The target is a DUF6916 domain-containing protein from an unclassified Leifsonia, and the sequence used here may cover just one domain of it. The site lies mostly across beta strands, where a hydrophobic patch is bordered by polar and charged side chains.

Target sequence: MSLTAYERWSAANGADLEAVDGAGTRYRIHLASISDQQTDGAWTTFSVEFRAGTDFPAEQNSYDIVGAGIAEPVFVVPLARDAEGLRLEAVFTQDKEQA

Starting nanobody: QVQLVESGGGLVQAGASLRLSCAASGSTFSFYVLLMGWYRQAPGKQRELVAAINAFSGKTNYADSVKGRFTISRDRAKNMVYLQMNSLKPEDTAVYYCNFIYKASRRIDQSWGQGTQVTVSS

In silico complex, binder last:
Amino acid sequence: MSLTAYERWSAANGADLEAVDGAGTRYRIHLASISDQQTDGAWTTFSVEFRAGTDFPAEQNSYDIVGAGIAEPVFVVPLARDAEGLRLEAVFTQDKEQA
Amino acid sequence: QVQLVESGGGLVQAGASLRLSCAASGSTFSFYVLLMGWYRQAPGKQRELVAAINAFSGKTNYADSVKGRFTISRDRAKNMVYLQMNSLKPEDTAVYYCNFIYKASRRIDQSWGQGTQVTVSS
Repeated sequence: MSLTAYERWSAANGADLEAVDGAGTRYRIHLASISDQQTDGAWTTFSVEFRAGTDFPAEQNSYDIVGAGIAEPVFVVPLARDAEGLRLEAVFTQDKEQA
Repeated sequence: QVQLVESGGGLVQAGASLRLSCAASGSTFSFYVLLMGWYRQAPGKQRELVAAINAFSGKTNYADSVKGRFTISRDRAKNMVYLQMNSLKPEDTAVYYCNFIYKASRRIDQSWGQGTQVTVSS
């Protein structure tokens, strides 16, 4: 039985991962948290927060994220920098039948 | 792509308030908004995040420079996002852009508005 996206990302929670941009540049990121799943109509959603160092770009972009059982493209939105680094968010959504 | 239109900018004195609005629509297709945000760009500077709001949870994030003064909110049913800007300072002068991250068909996409000028005089 294959894992859902939520199960895969939950299993990776707390891991260090690699984000690879379209030019092949690699950035180390940390998966700091994952939200509960929420249902809204025909869709389920969840979001994750990553932490990144000062070298991570401040612009939104798509990255291939790899590590800890993850290997998929993810659209990443930089939020704010705090004492623990740059905060990044990604939001995942799936049709309920494919959750 | 989803079309975004900002409104509410203008010229004001320091200490004043403004409220920005942004509306999204897809012409002939369904779309599902995931994340909404306001960004700003002053001349000669890079575009920076001002505030973001998760469309589902309503969780907000603010740049340190605007915390306590600006409030982001959204209306999910109308696909609108707002930015209430209080206690404006000259350093808030910039073009403000709204940004939606959304899912359409099977892809995640983004759209930007045209920008609305906010000028705060001392």

Binding was never measured: every structure and outcome here is a computed prediction. Residues are numbered sequentially along each chain, not by an antibody scheme.

At the start, the nanobody's L34, L35, L49, I101 and I108 covered the target's F75, V77, L79 and V91. Around them, binder K59 and R76 formed salt bridges with target E49 and D40, respectively. Each round mutated the template, meaning the best design so far, and was compared with it.

## Round 1: Y32R and F56Q

Binder Y32, in CDR1, hydrogen-bonded to target D40 and lay against W43, T45 and T93. F56, in CDR2, rested on target D40 and T45. With Y32R and F56Q, predicted affinity went down.

The variant had no reliable placement on the target. Removing both rings may have cost packing, though neither mutation can be blamed alone.

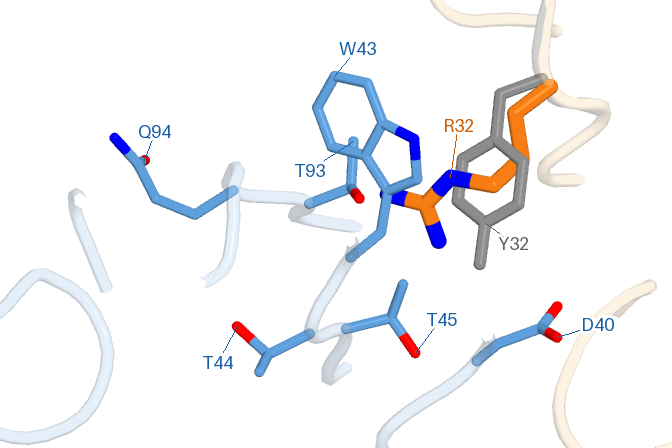
Y32R overlaid on the template's pose near target D40, W43 and T93, with the old side chain gray, the new one orange and target residues blue. The close-ups each come from a single predicted structure, whose polar contacts are dashed; the text goes by what most predictions agree on, which may be fewer bonds.

## Round 2: N99K

Binder N99, in CDR3, hydrogen-bonded to Q60 in a target loop. The predicted interaction between the target and the N99K variant suffered.

The lysine's contacts could not be established. A long, charged chain may be a poor substitute for a short amide here.

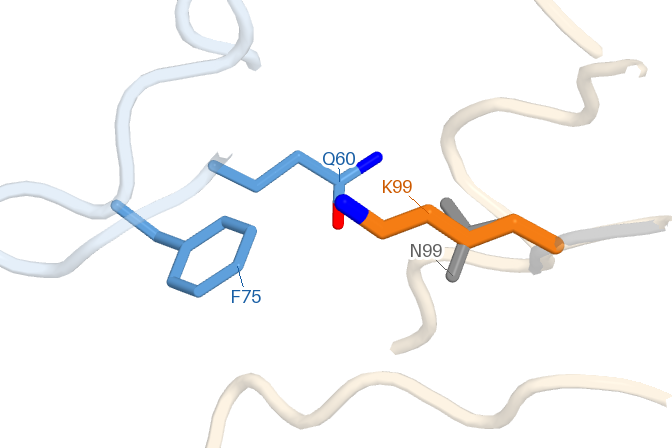
N99K overlaid on the template's pose, beside target Q60 and F75.

## Round 3: F56R

F56R replaced the binder's ring over target D40 and T45 with arginine. The variant showed poorer predicted binding.

A salt bridge to D40 might have seemed plausible, but no dependable complex emerged. The phenyl ring's packing may have been worth more than an opposite charge.

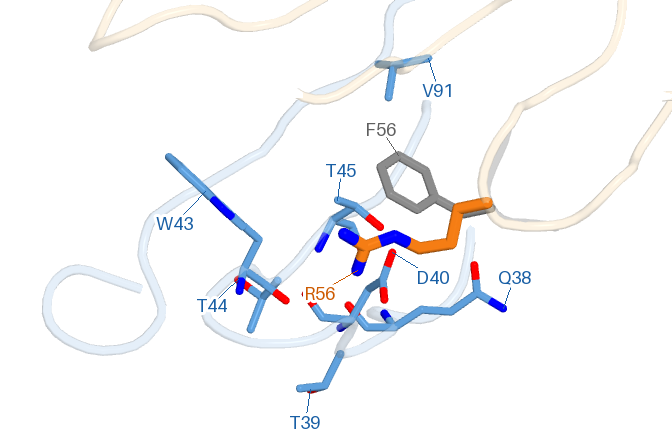
F56R overlaid on the template's pose, near target Q38, D40 and T45.

## Round 4: F56Y

F56Y kept the binder's ring that touched target D40 and T45, adding only a hydroxyl. Computed affinity fell.

The pose was uncertain, so contacts cannot explain the loss. One possibility is that the hydroxyl lacked room or a hydrogen-bond partner.

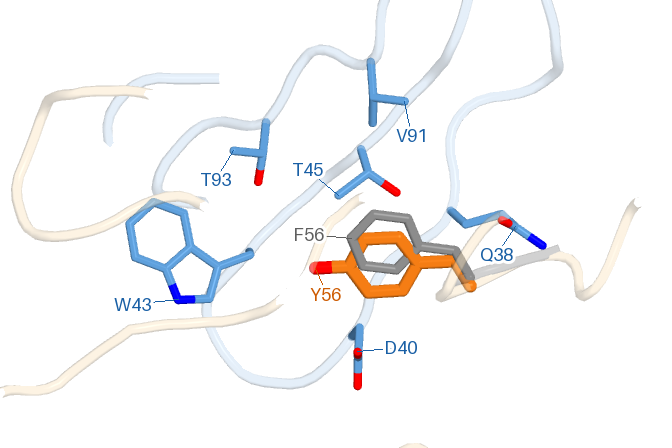
F56Y overlaid on the template's pose, near target D40, W43 and T45.

## Round 5: N61T and N99R

Binder N61, in CDR2, touched target L79 and hydrogen-bonded to R87, while binder N99 bonded to target Q60. The modelled interaction suffered with N61T and N99R, leaving the starting design as the template.

No clear binding arrangement emerged. Arginine at 99 resembles the lysine of round 2, but N61T may also have contributed.

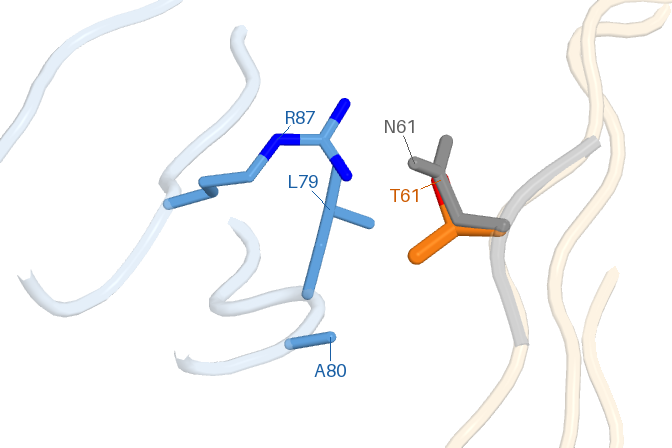
N61T overlaid on the template's pose, beside target L79, A80 and R87.

## Round 6: F56T and S57F

In the binder's CDR2, F56 lay on target D40 and T45, while S57 only grazed Q38. The variant with F56T and S57F showed far better predicted binding and became the template.

T56 sat against target Q38 and T45, and F57 spread across S35, Q38, T45 and F46. Elsewhere, binder Y32 gained a hydrogen bond to target T45, and binder N61 lost its bond to R87. The ring's wider reach from position 57 is a plausible reason for the gain, although the mutations arrived together.

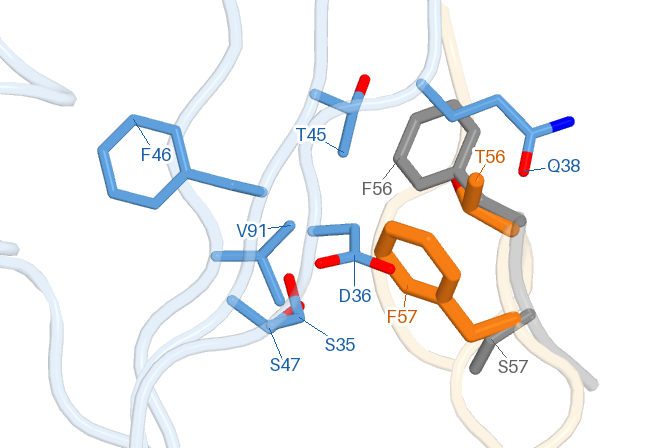
S57F and F56T with target S35, Q38, T45 and F46.

## Round 7: N99F

N99F put an aromatic ring in place of the binder amide that bonded to target Q60. Predicted affinity dropped sharply.

F99 pressed against target Q60 and V77, but its side chain could not supply the hydrogen bond. Extra hydrophobic contact apparently did not make up for losing a compact polar partner.

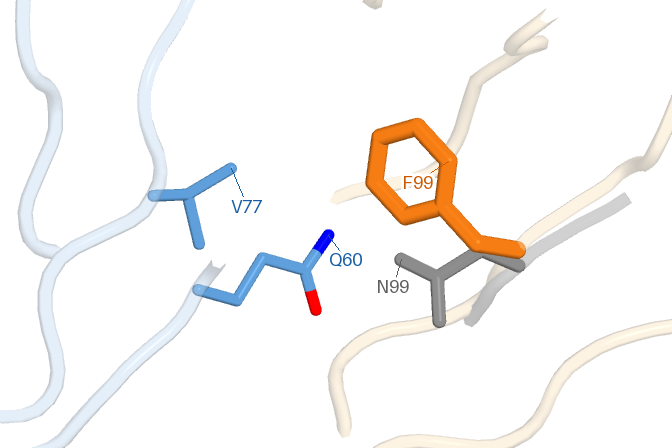
N99F beside target Q60 and V77.

## Round 8: F57M and N99E

Binder F57 covered target S35, Q38, T45 and F46, and binder N99 still bonded to Q60. With F57M and N99E, the predicted interaction suffered badly.

The variant could not be placed with confidence. Methionine lacks a flat ring, and glutamate adds length and charge at 99, so either could have been responsible.

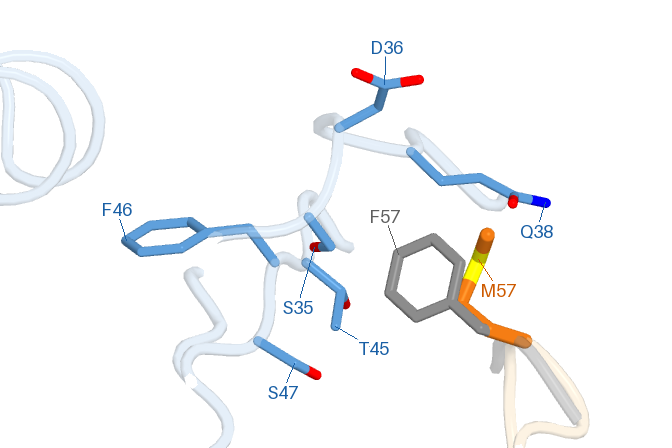
F57M overlaid on the template's pose, near target S35, Q38 and F46.

## Round 9: Y32N

In this template, binder Y32 leaned on target W43 and hydrogen-bonded to T45. The Y32N variant showed much poorer predicted binding.

Its contacts were unresolved. Asparagine can form hydrogen bonds, but probably lacks the reach and aromatic surface that let tyrosine do both jobs.

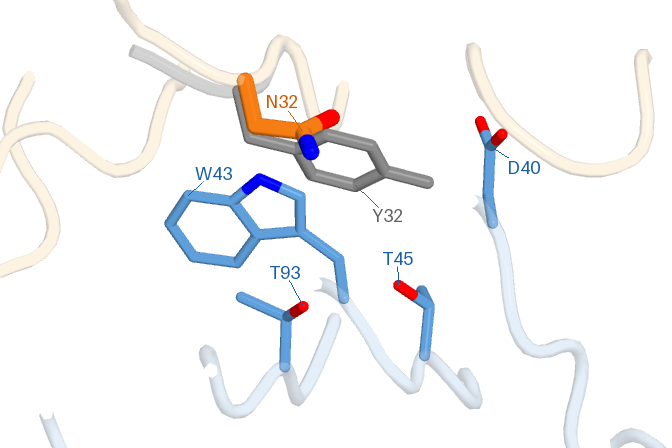
Y32N overlaid on the template's pose, near target D40, W43 and T45.

## Round 10: F57N

F57N exchanged the binder's ring on target S35, Q38, T45 and F46 for a small amide. Computed affinity went down steeply.

No trustworthy pose remained. Because this mutation came alone, it supports the idea that the template depended on the ring's packing at 57.

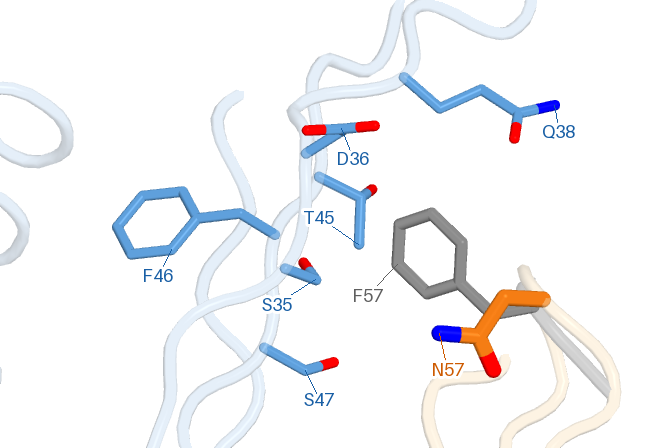
F57N overlaid on the template's pose, near target S35, Q38, T45 and F46.

## Round 11: F57W and R106T

F57W enlarged the binder's ring over target S35, Q38, T45 and F46, while R106T replaced a CDR3 arginine with no consistent target contact. The modelled interaction suffered greatly.

The complex was too uncertain to interpret. Tryptophan may have been too bulky, but its effect cannot be separated from that of R106T.

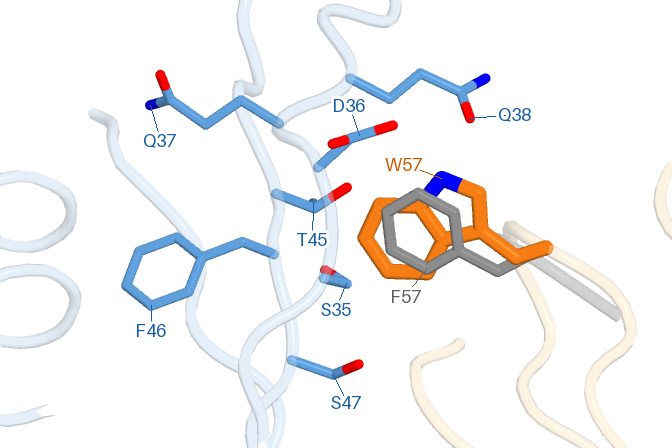
F57W with target S35, Q38, T45 and F46.

## Round 12: I101W

Binder I101, in CDR3, sat on the target's hydrophobic F75 and V77. The I101W variant showed far poorer predicted binding.

It found no convincing pose. A large, rigid indole may not fit where the smaller, branched isoleucine did, even on a greasy surface.

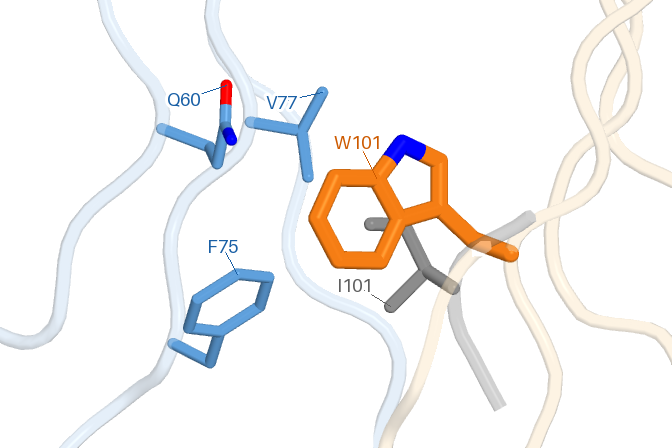
I101W with target Q60, F75 and V77.

## Round 13: T56K and K59L

Binder T56 touched target Q38 and T45, and its CDR2 neighbor K59 paired with target E49. With T56K and K59L, predicted affinity fell a long way, so the round 6 design remained the template.

New contacts could not be assigned. Leucine cannot keep the salt bridge, and lysine may suit 56 as poorly as arginine did, but their shares of the loss are unknown.

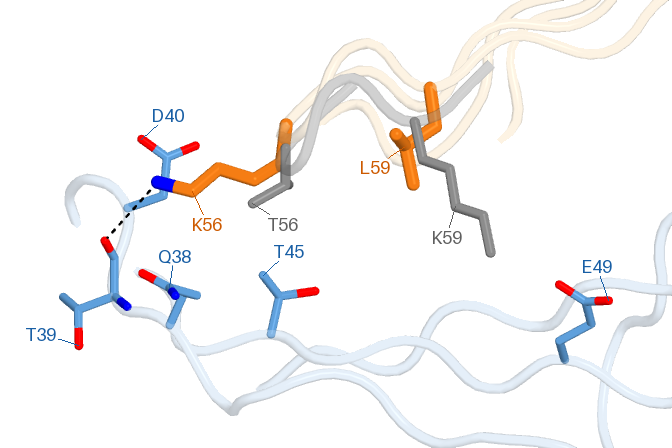
T56K and K59L with target Q38, D40, T45 and E49.

## Round 14: Q110S

Binder Q110, in CDR3, only brushed target Q60 and F75. The predicted interaction between the target and the Q110S variant benefited greatly, and the mutation joined the template.

S110 hydrogen-bonded to target Q60, and the binder's framework residue L49 gained contact with target A80. The shorter side chain probably put its polar group at a better distance from Q60, and may have let the nanobody settle closer.

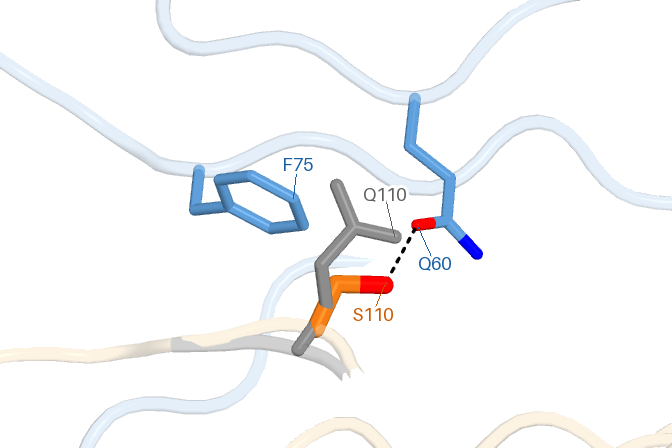
Q110S beside target Q60 and F75.

## Round 15: T56Q and K103Y

Binder T56 rested on target Q38 and T45. K103, in CDR3, lay along target W43 and T93 and hydrogen-bonded to the T93 backbone. The variant with T56Q and K103Y showed much poorer predicted binding.

Its placement was unreliable. Tyrosine may not reproduce lysine's flexible reach to the backbone, though glutamine at 56 was also part of the loss in round 1.

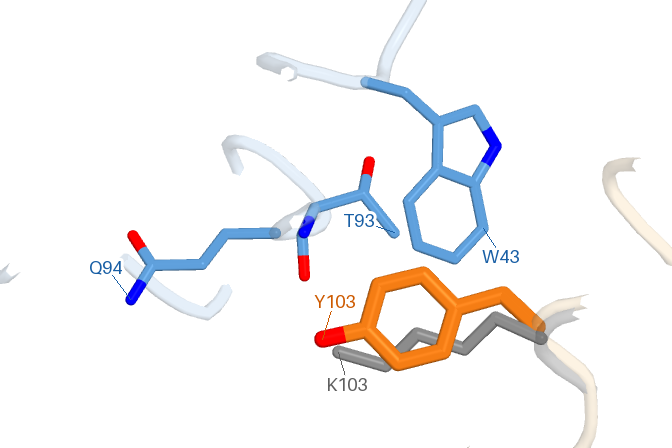
K103Y overlaid on the template's pose, near target W43, T93 and Q94.

## Round 16: I108L

Binder I108, in CDR3, nestled against target F75, and I108L moved the side chain's branch point without changing its size. Computed affinity declined, and isoleucine stayed.

L108 made only glancing contact with target F75 and V91. The fit seems to depend on shape as well as hydrophobicity.

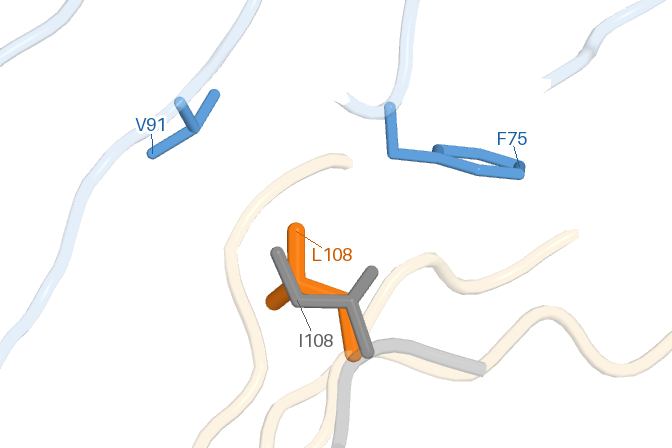
I108L beside target F75 and V91.

## Round 17: T56F and R106H

Binder T56 touched target Q38 and T45, while binder R106 now just skimmed Q98 in a target loop. With T56F and R106H, the predicted interaction benefited, and both were kept.

The restored F56 covered target Q38, D40 and T45, and H106 hydrogen-bonded to Q98. Binder L35 gained contact with target E89 and V91, binder K103 added a hydrogen bond to T93, and binder Y32 lost its bond to T45. Either mutation could account for the gain, but the result suggests that the advance in round 6 did not require removing F56.

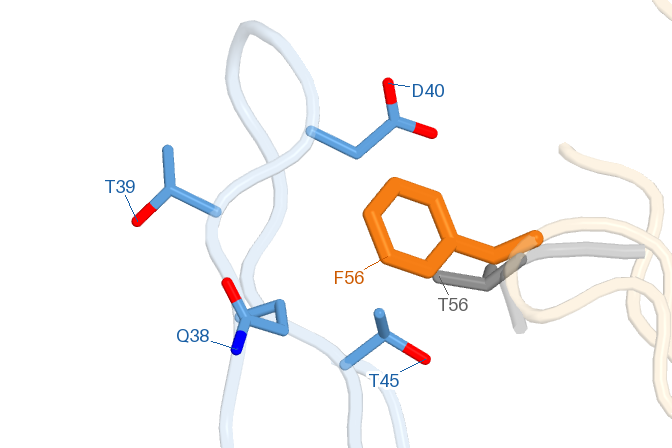
T56F with target Q38, T39, D40 and T45.

## The resulting design

The round 17 variant was the best overall, with far better predicted binding than the start. It carried S57F, R106H and Q110S, with position 56 back at its original phenylalanine.

Final nanobody: QVQLVESGGGLVQAGASLRLSCAASGSTFSFYVLLMGWYRQAPGKQRELVAAINAFFGKTNYADSVKGRFTISRDRAKNMVYLQMNSLKPEDTAVYYCNFIYKASHRIDSSWGQGTQVTVSS

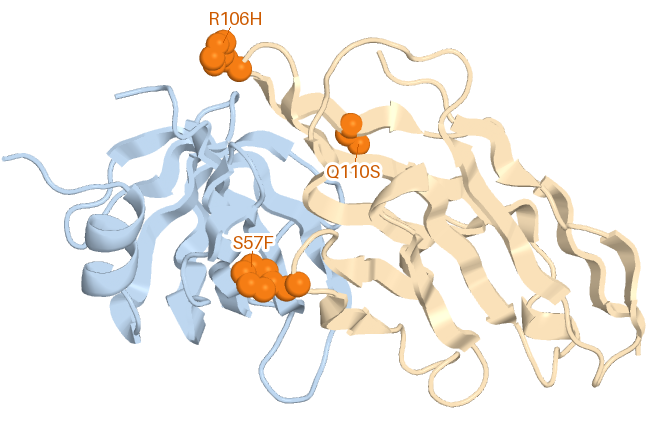
The whole final complex, with the target pale blue, the binder pale orange and the side chains that differ from the start as orange spheres.

The predictions favor aromatic side chains over the target's S35 to F46 stretch: tyrosine at binder position 32 and phenylalanine at 57 and 56, although threonine also served at 56 alongside F57. Over target F75 and V77, they favor isoleucines at binder positions 101 and 108, with the binder's L34, L35 and L49, none of them varied, covering the rest of the hydrophobic patch.

Near target Q60, they favor short, neutral hydrogen-bonding groups, namely asparagine at binder position 99 and serine at 110. The best design also paired binder K59 with target E49, K103 with T93 and H106 with Q98, though those positions were only changed alongside others.

On the binder, the predictions argue against larger or charged residues at 99, small amides in place of the rings at 32 and 57, arginine or tyrosine at 56, tryptophan at 101 and leucine at 108. Every predicted gain included a residue that had scarcely reached the target acquiring a definite contact, while the established contacts largely stayed in place.